# Designing a nanobody against ENY2

The target is the transcription and mRNA export factor ENY2 from *Diploscapter pachys*, possibly just one domain of it.

Target sequence: MSKGRLTQSVEKQFVESGEQQRIVDTLMKRLKESGWEDEVKKMVHKIIKEKGIGKDGATAEAIFEELKTPSRRLVSNETKQEVYQMIRKFVADQMNLDVDDI

Starting nanobody: QVQLQESGGGSVQAGGSLRLSCVASGSVRLILETDWYRQAPGKQRELVAGIGLIFGTAYGDFVKGRFTISRDNAKNTVYLQMDSLKPEDTAVYYCAAKLITSSGRIERYWGHGTQVTVSS

The site is mostly helical, mixing ENY2's hydrophobic F14, I23, V83, Y84, I87 and V91 with its charged E11, K68, R72 and R88. Numbering runs sequentially along each chain, without an antibody scheme.

Every structure and outcome here is a computational prediction, not a laboratory measurement. Each mutant carries replacements in the nanobody and is compared with its parent, the best design so far, called the incumbent.

## E33W and I100F

Problem: What happens when E33W in CDR1 and I100F in CDR3 introduce aromatic rings?

Solution: They are predicted to diminish binding sharply. E33 forms a salt bridge with target R72 and a hydrogen bond with Y84, while I100 rests against target I87, R88 and V91. The mutant cannot be placed reliably, so lost charge and crowding are only possible explanations.

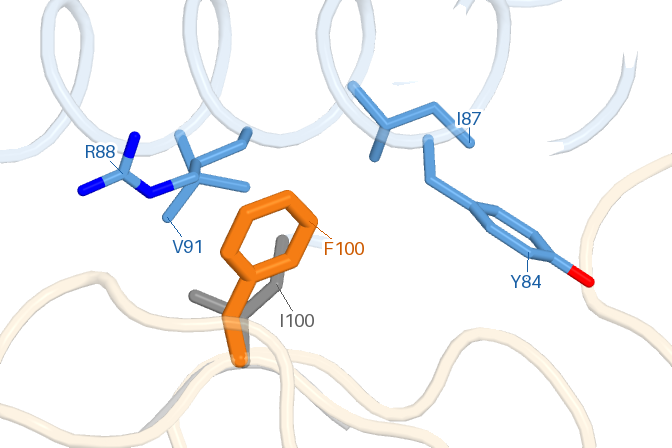
I100F is overlaid on the incumbent's pose, with the old side chain gray, the new one orange and target Y84, I87, R88 and V91 blue. These views use one predicted model apiece and draw its polar contacts as dashes; only those that persist from model to model count as bonds in the text.

## L32D and G104S

Problem: How do the polar replacements L32D in CDR1 and G104S in CDR3 fare?

Solution: Predicted binding diminishes. L32 nestles against target Y84 and I87, which aspartate only grazes, plausibly because a charge suits that greasy patch poorly. Serine also lacks G104's backbone hydrogen bond to target R88.

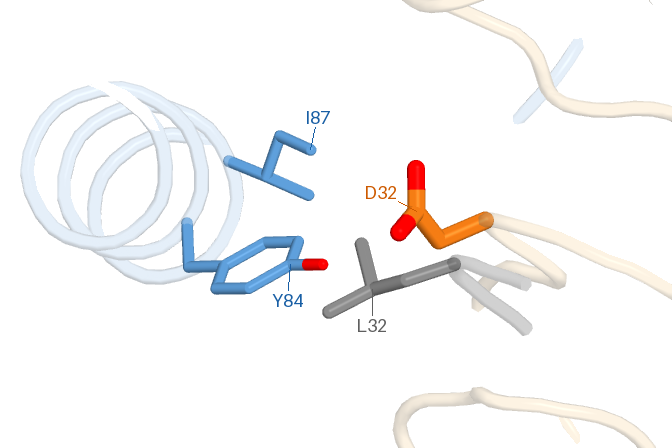
L32D appears beside target Y84 and I87.

## R29L and E33K

Problem: What follows from changing CDR1's charges with R29L and E33K?

Solution: Binding is predicted to diminish greatly, and no dependable complex emerges. In the incumbent, R29 lies against target V91 and M95, and E33 pairs with target R72. Lysine could turn that attraction into repulsion, though the two effects cannot be separated here.

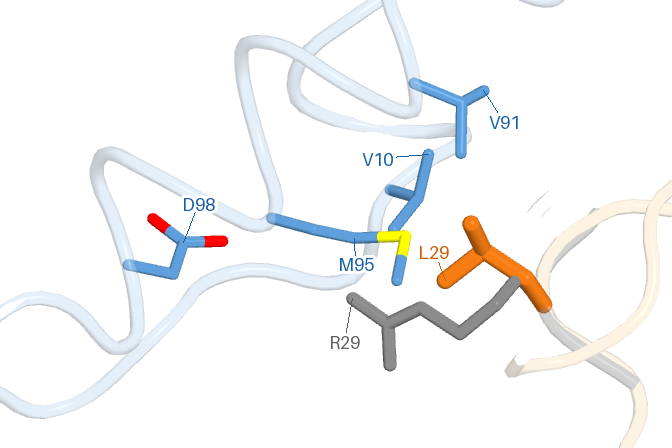
R29L is superimposed on the incumbent's pose near target V91 and M95.

## L53H and K98W

Problem: What do L53H in CDR2 and K98W in CDR3 do together?

Solution: The pair is predicted to diminish binding severely. L53 contacts target E11 and F14, and K98 leans on target Y84. The rings may fit poorly, but the mutant's placement is too uncertain to tell.

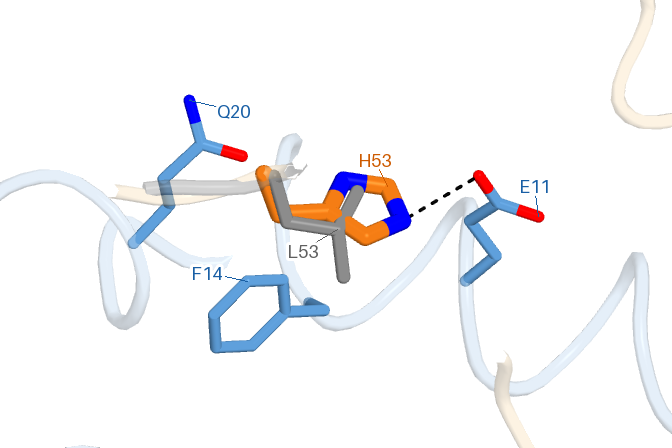
L53H is shown with target E11, F14 and Q20.

## R29D and I54L

Problem: How does a charge reversal, R29D, combine with the conservative CDR2 replacement I54L?

Solution: Modelled binding diminishes steeply, leaving no trustworthy pose. Aspartate lacks the long chain that R29 lays against target V91 and M95. Leucine moves the branch point of I54, which fits among target F14, I23, V24 and V83. Either could be responsible.

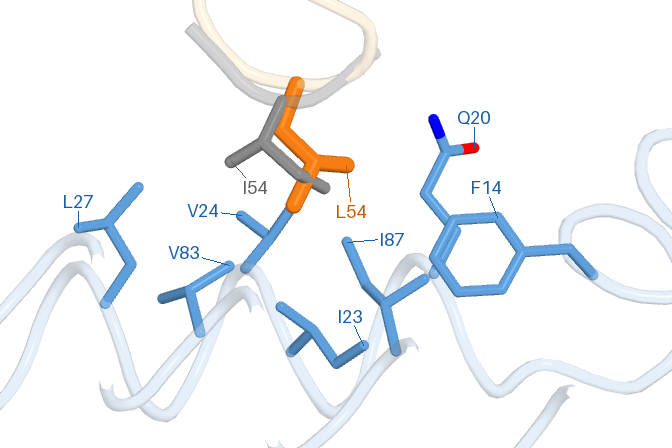
I54L sits among target F14, I23, V24 and V83.

## I54M and K98I

Problem: What about flexible methionine, I54M, together with K98I?

Solution: Predicted binding is essentially unchanged, so the incumbent stays. M54 keeps isoleucine's partners and adds target Q20 and I87, while I98 still meets target Y84. Touching more residues need not mean a better design.

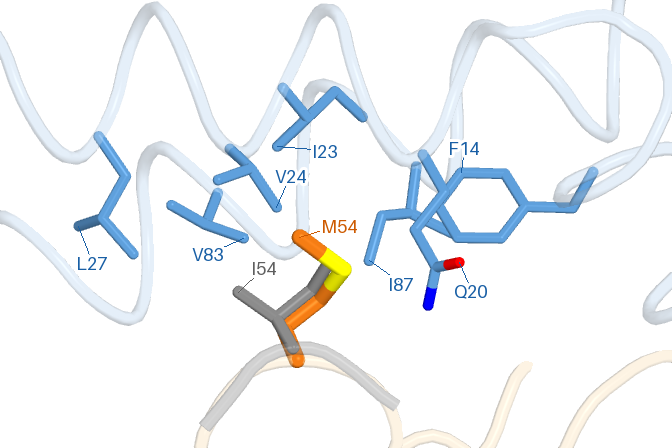
I54M is drawn with target F14, Q20, I23, V24, V83 and I87.

## L30F and T57E

Problem: What results from L30F in CDR1 and T57E in CDR2?

Solution: They are predicted to boost binding, and this mutant becomes the incumbent. F30 retains leucine's contacts with target E11 and V91 and also reaches F14 and I87. Where T57 only skims target K68, E57 forms a salt bridge. Fuller packing and the new charge pair may both help, although binder D35 loses its bridge to target R72.

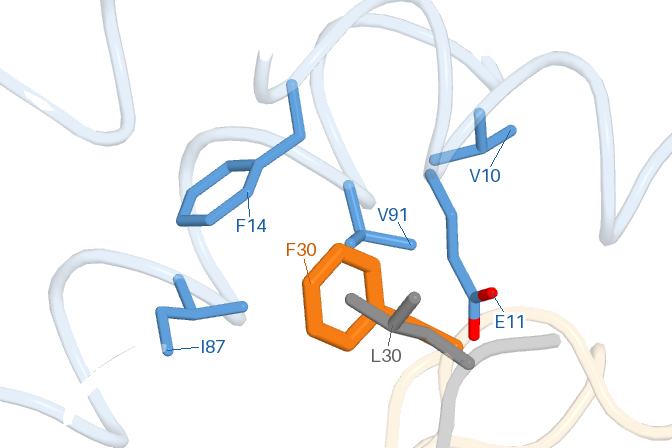
L30F faces target E11, F14, I87 and V91.

## L53N and Y59N

Problem: How does CDR2 respond to two asparagines, L53N and Y59N?

Solution: Binding is predicted to hold steady, and neither is kept. Position 53 still hydrogen-bonds to target Q20, and 59 to target T69, though its bond to R73 goes. These bonds use the backbone, which may explain why they survive new side chains.

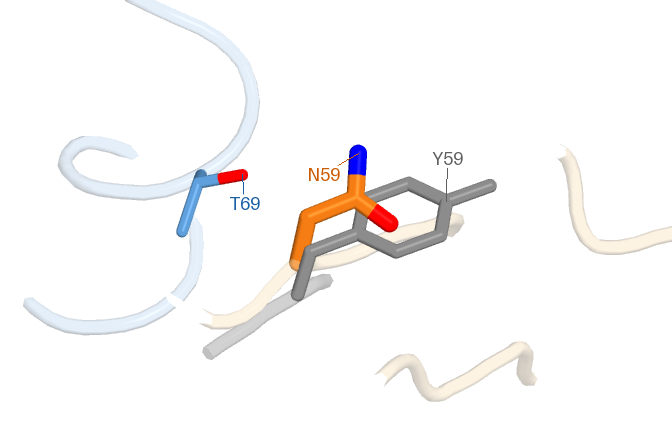
Y59N lies next to target T69.

## Y59W and S102W

Problem: What is the effect of two tryptophans, Y59W in CDR2 and S102W in CDR3?

Solution: They are predicted to diminish binding. W59 keeps the backbone bond to target T69 but loses R73, and W102, like serine, hardly reaches target M95. The asparagine mutant shed the same bond without penalty, so other losses, such as binder G50's backbone bond to target R72, may matter more.

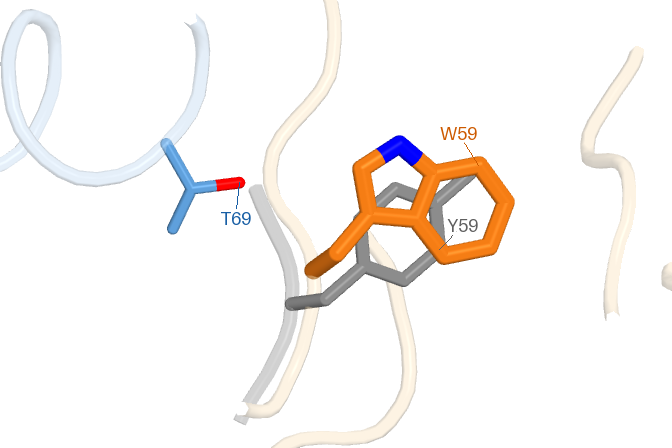
Y59W is pictured with target T69.

## R29L and A58Q

Problem: How does R29L behave when paired with A58Q in CDR2?

Solution: Predicted binding gets a boost, and both replacements enter the incumbent. R29 by now rests only on target M95, whereas leucine gathers L6, V91 and M95 into a hydrophobic cluster. Q58 stays against target R72 but gives up alanine's contact with T69. Leucine looks the likelier contributor, which also casts suspicion on its earlier partner, E33K.

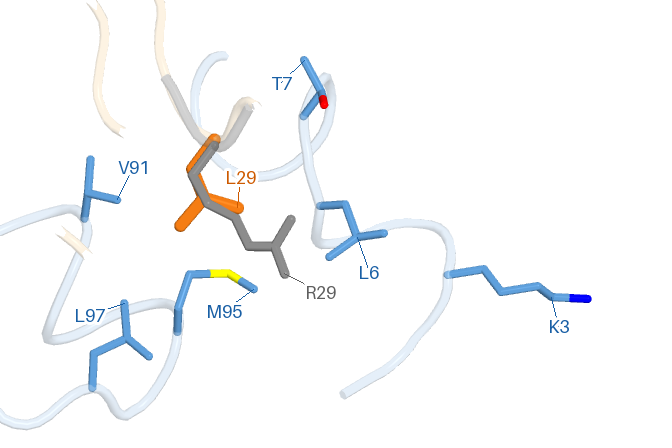
R29L is surrounded by target L6, V91 and M95.

## E33I and F55L

Problem: What comes of the aliphatic pair E33I in CDR1 and F55L in CDR2?

Solution: Binding is expected to diminish drastically, with no reliable arrangement of the complex. Isoleucine cannot reproduce E33's salt bridge to target R72. Leucine offers less surface than F55, whose ring spans target L27, R72, K80, V83 and Y84.

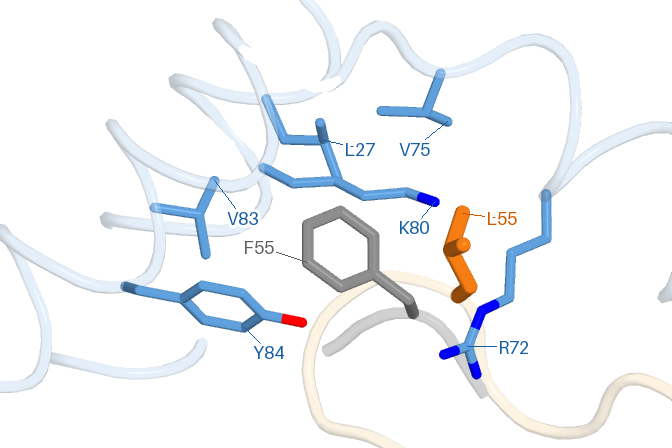
F55L is laid onto the incumbent's pose amid target L27, R72, K80, V83 and Y84.

## L32D and Y59F

Problem: Where does L32D lead in the company of Y59F?

Solution: The combination is predicted to diminish binding. F59 preserves the backbone bond to target T69, but D32 again gives up leucine's close fit with target Y84 and I87. The repetition suggests that this patch prefers a hydrophobic partner.

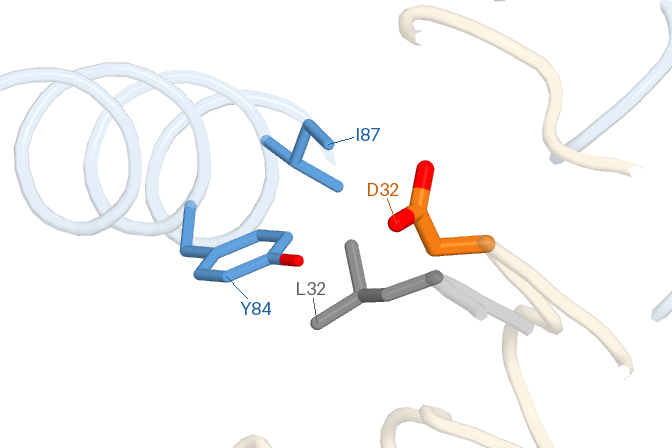
L32D is seen near target Y84 and I87.

## L29K and E33H

Problem: How does CDR1 take to L29K and E33H?

Solution: Computed binding diminishes. K29 keeps target M95 but loses L6 and V91. H33 forfeits the salt bridge to target R72 and scarcely meets Y84, and binder E57's bridge to target K68 also disappears. Both packing and charge pairing probably suffer.

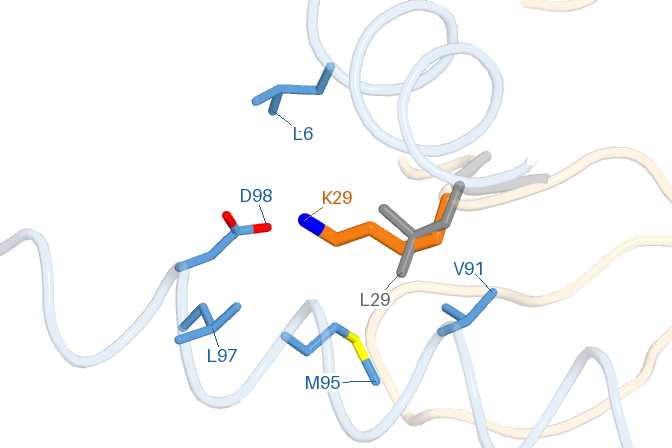
L29K appears with target L6, V91 and M95.

## I54L and F55L

Problem: What happens with neighbouring leucines in CDR2, I54L and F55L?

Solution: This mutant has diminished predicted binding. Position 54 keeps target I23 but trades F14 and V83 for Q20, and position 55 also lets go of target V83. Since both remain hydrophobic, side-chain shape appears to matter.

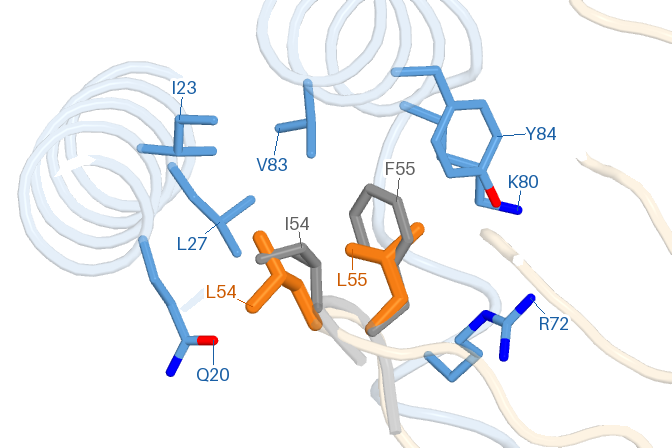
I54L and F55L are shown against target Q20, I23, L27, V83 and Y84.

## Y59H and I106L

Problem: How does Y59H fare alongside I106L in CDR3?

Solution: Together they are predicted to diminish binding. I106 touches target Y84 and R88, while leucine retains only Y84. H59 keeps the backbone bond to target T69 and adds one to R73, so the lost packing is the more visible suspect, though unproven.

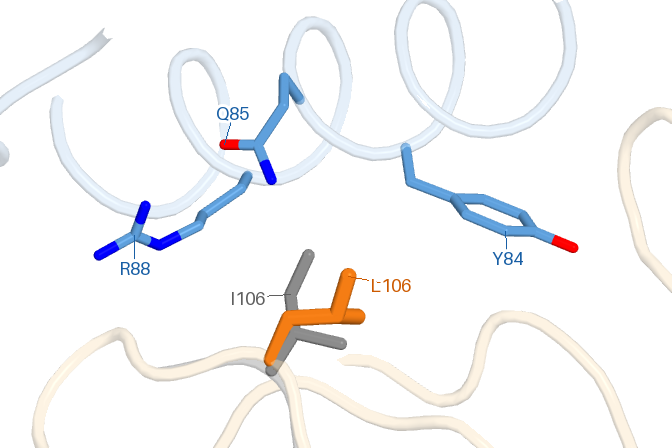
I106L sits beside target Y84, Q85 and R88.

## L53R and Y59F

Problem: What do L53R and Y59F bring to CDR2?

Solution: They are predicted to boost binding, and both are carried forward. Arginine exchanges leucine's contact with target F14 and backbone bond to Q20 for a salt bridge with E11, despite approaching the positive K3. Binder N73 gains a backbone bond to that lysine. F59 bonds to target T69 just as tyrosine does, so the new bridge is a plausible cause, though it is not tested alone.

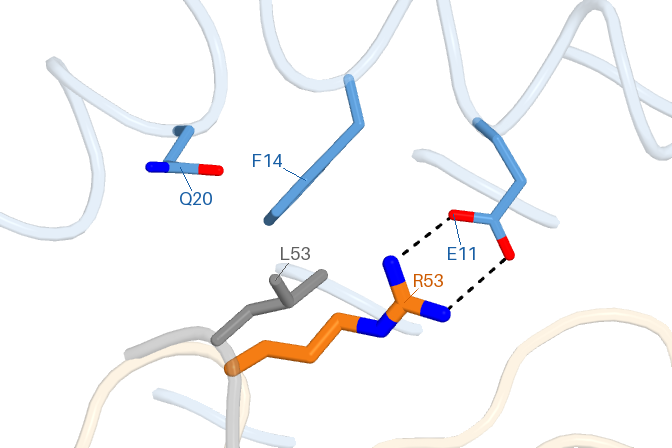
L53R is drawn near target E11, F14 and Q20.

## G50R and I100F

Problem: What follows when G50R in CDR2 accompanies I100F?

Solution: Predicted binding diminishes dramatically. Glycine only brushes target R72, whereas arginine puts a like charge beside it. F100 holds target I87 and R88 but loses V91. Repulsion and an ill-fitting ring could both contribute.

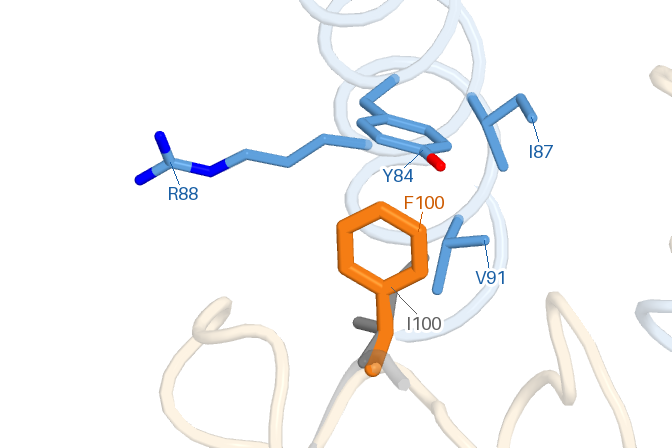
I100F faces target Y84, I87, R88 and V91.

## F30L and I100T

Problem: What is the effect of smaller side chains, F30L and I100T?

Solution: Binding is predicted to stay about level, and the incumbent remains. L30 loses target V10, I87 and V91, and T100 loses target I87 and R88. New packing by binder L29 and R53 might compensate, but the contacts do not clearly explain this tolerance.

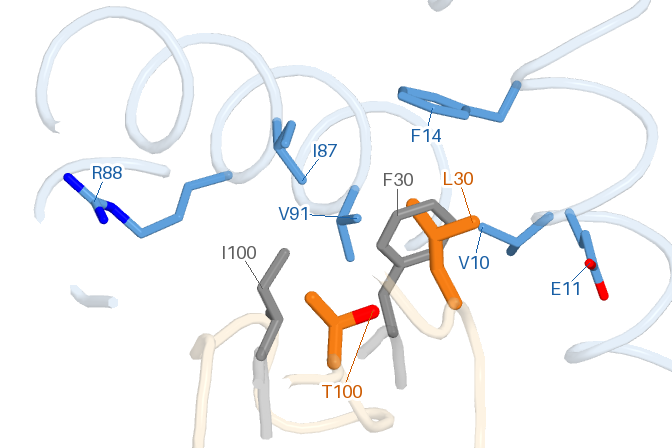
F30L and I100T appear with target V10, F14, I87, R88 and V91.

## F55Y and G104M

Problem: How do F55Y in CDR2 and G104M in CDR3 work together?

Solution: They are predicted to diminish binding. M104 keeps the backbone bond to target R88 and adds packing against R88, V91 and A92. However, Y55 loses target V83 and Y84, perhaps because its hydroxyl suits the hydrophobic pocket poorly. Binder E57's bridge to target K68 also breaks.

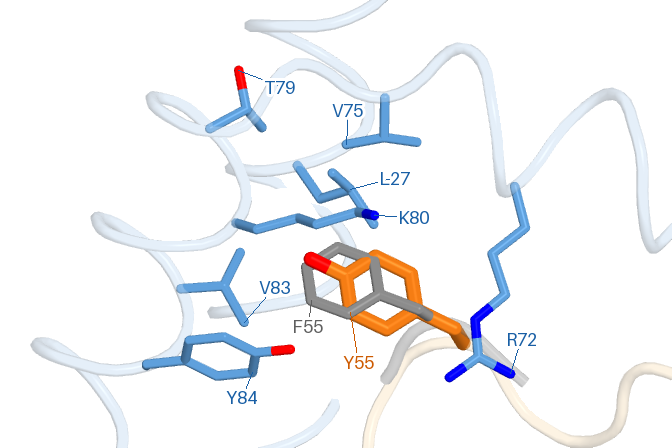
F55Y lies among target L27, R72, V75, K80, V83 and Y84.

## What ENY2 wants from a binder

The best design overall carries R29L, L30F, L53R, T57E, A58Q and Y59F. Together they are predicted to boost binding greatly over the start, with a confidently modelled interface.

Final nanobody: QVQLQESGGGSVQAGGSLRLSCVASGSVLFILETDWYRQAPGKQRELVAGIGRIFGEQFGDFVKGRFTISRDNAKNTVYLQMDSLKPEDTAVYYCAAKLITSSGRIERYWGHGTQVTVSS

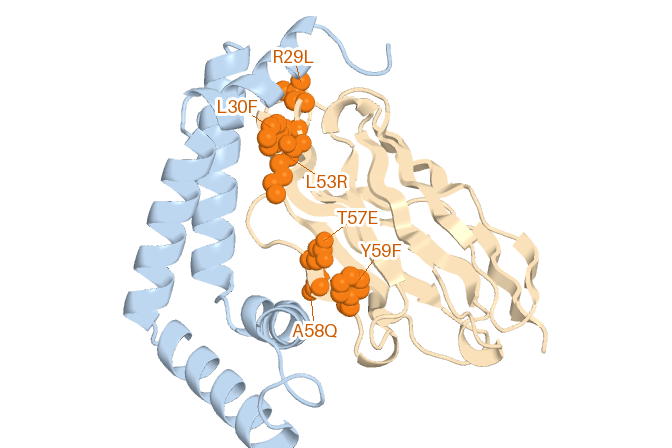
The final complex shows ENY2 in pale blue and the nanobody in pale orange, with side chains that differ from the start as orange spheres.

Because replacements come in pairs, preferences at single positions are inferences. The predictions favor a well-shaped hydrophobic core: binder F55 against target L27, V83 and Y84, binder L32 against target Y84 and I87, and binder L29 against target V91 and M95. Isoleucines at 54, 100 and 106 and phenylalanine at 30 extend it, although M54, or L30 with T100, appears tolerable.

Around this core, they favor complementary charges: binder E33 with target R72, binder E57 with target K68, and binder R53 with target E11. Every mutant lacking E33 has diminished predicted binding. Binder positions 56, 59 and 104 add backbone hydrogen bonds.

The predictions argue against aspartate at 32, a charge at 29, arginine at 50 and phenylalanine at 100. They also counsel caution with seemingly mild swaps, namely leucine at 54, 55 or 106 and tyrosine at 55.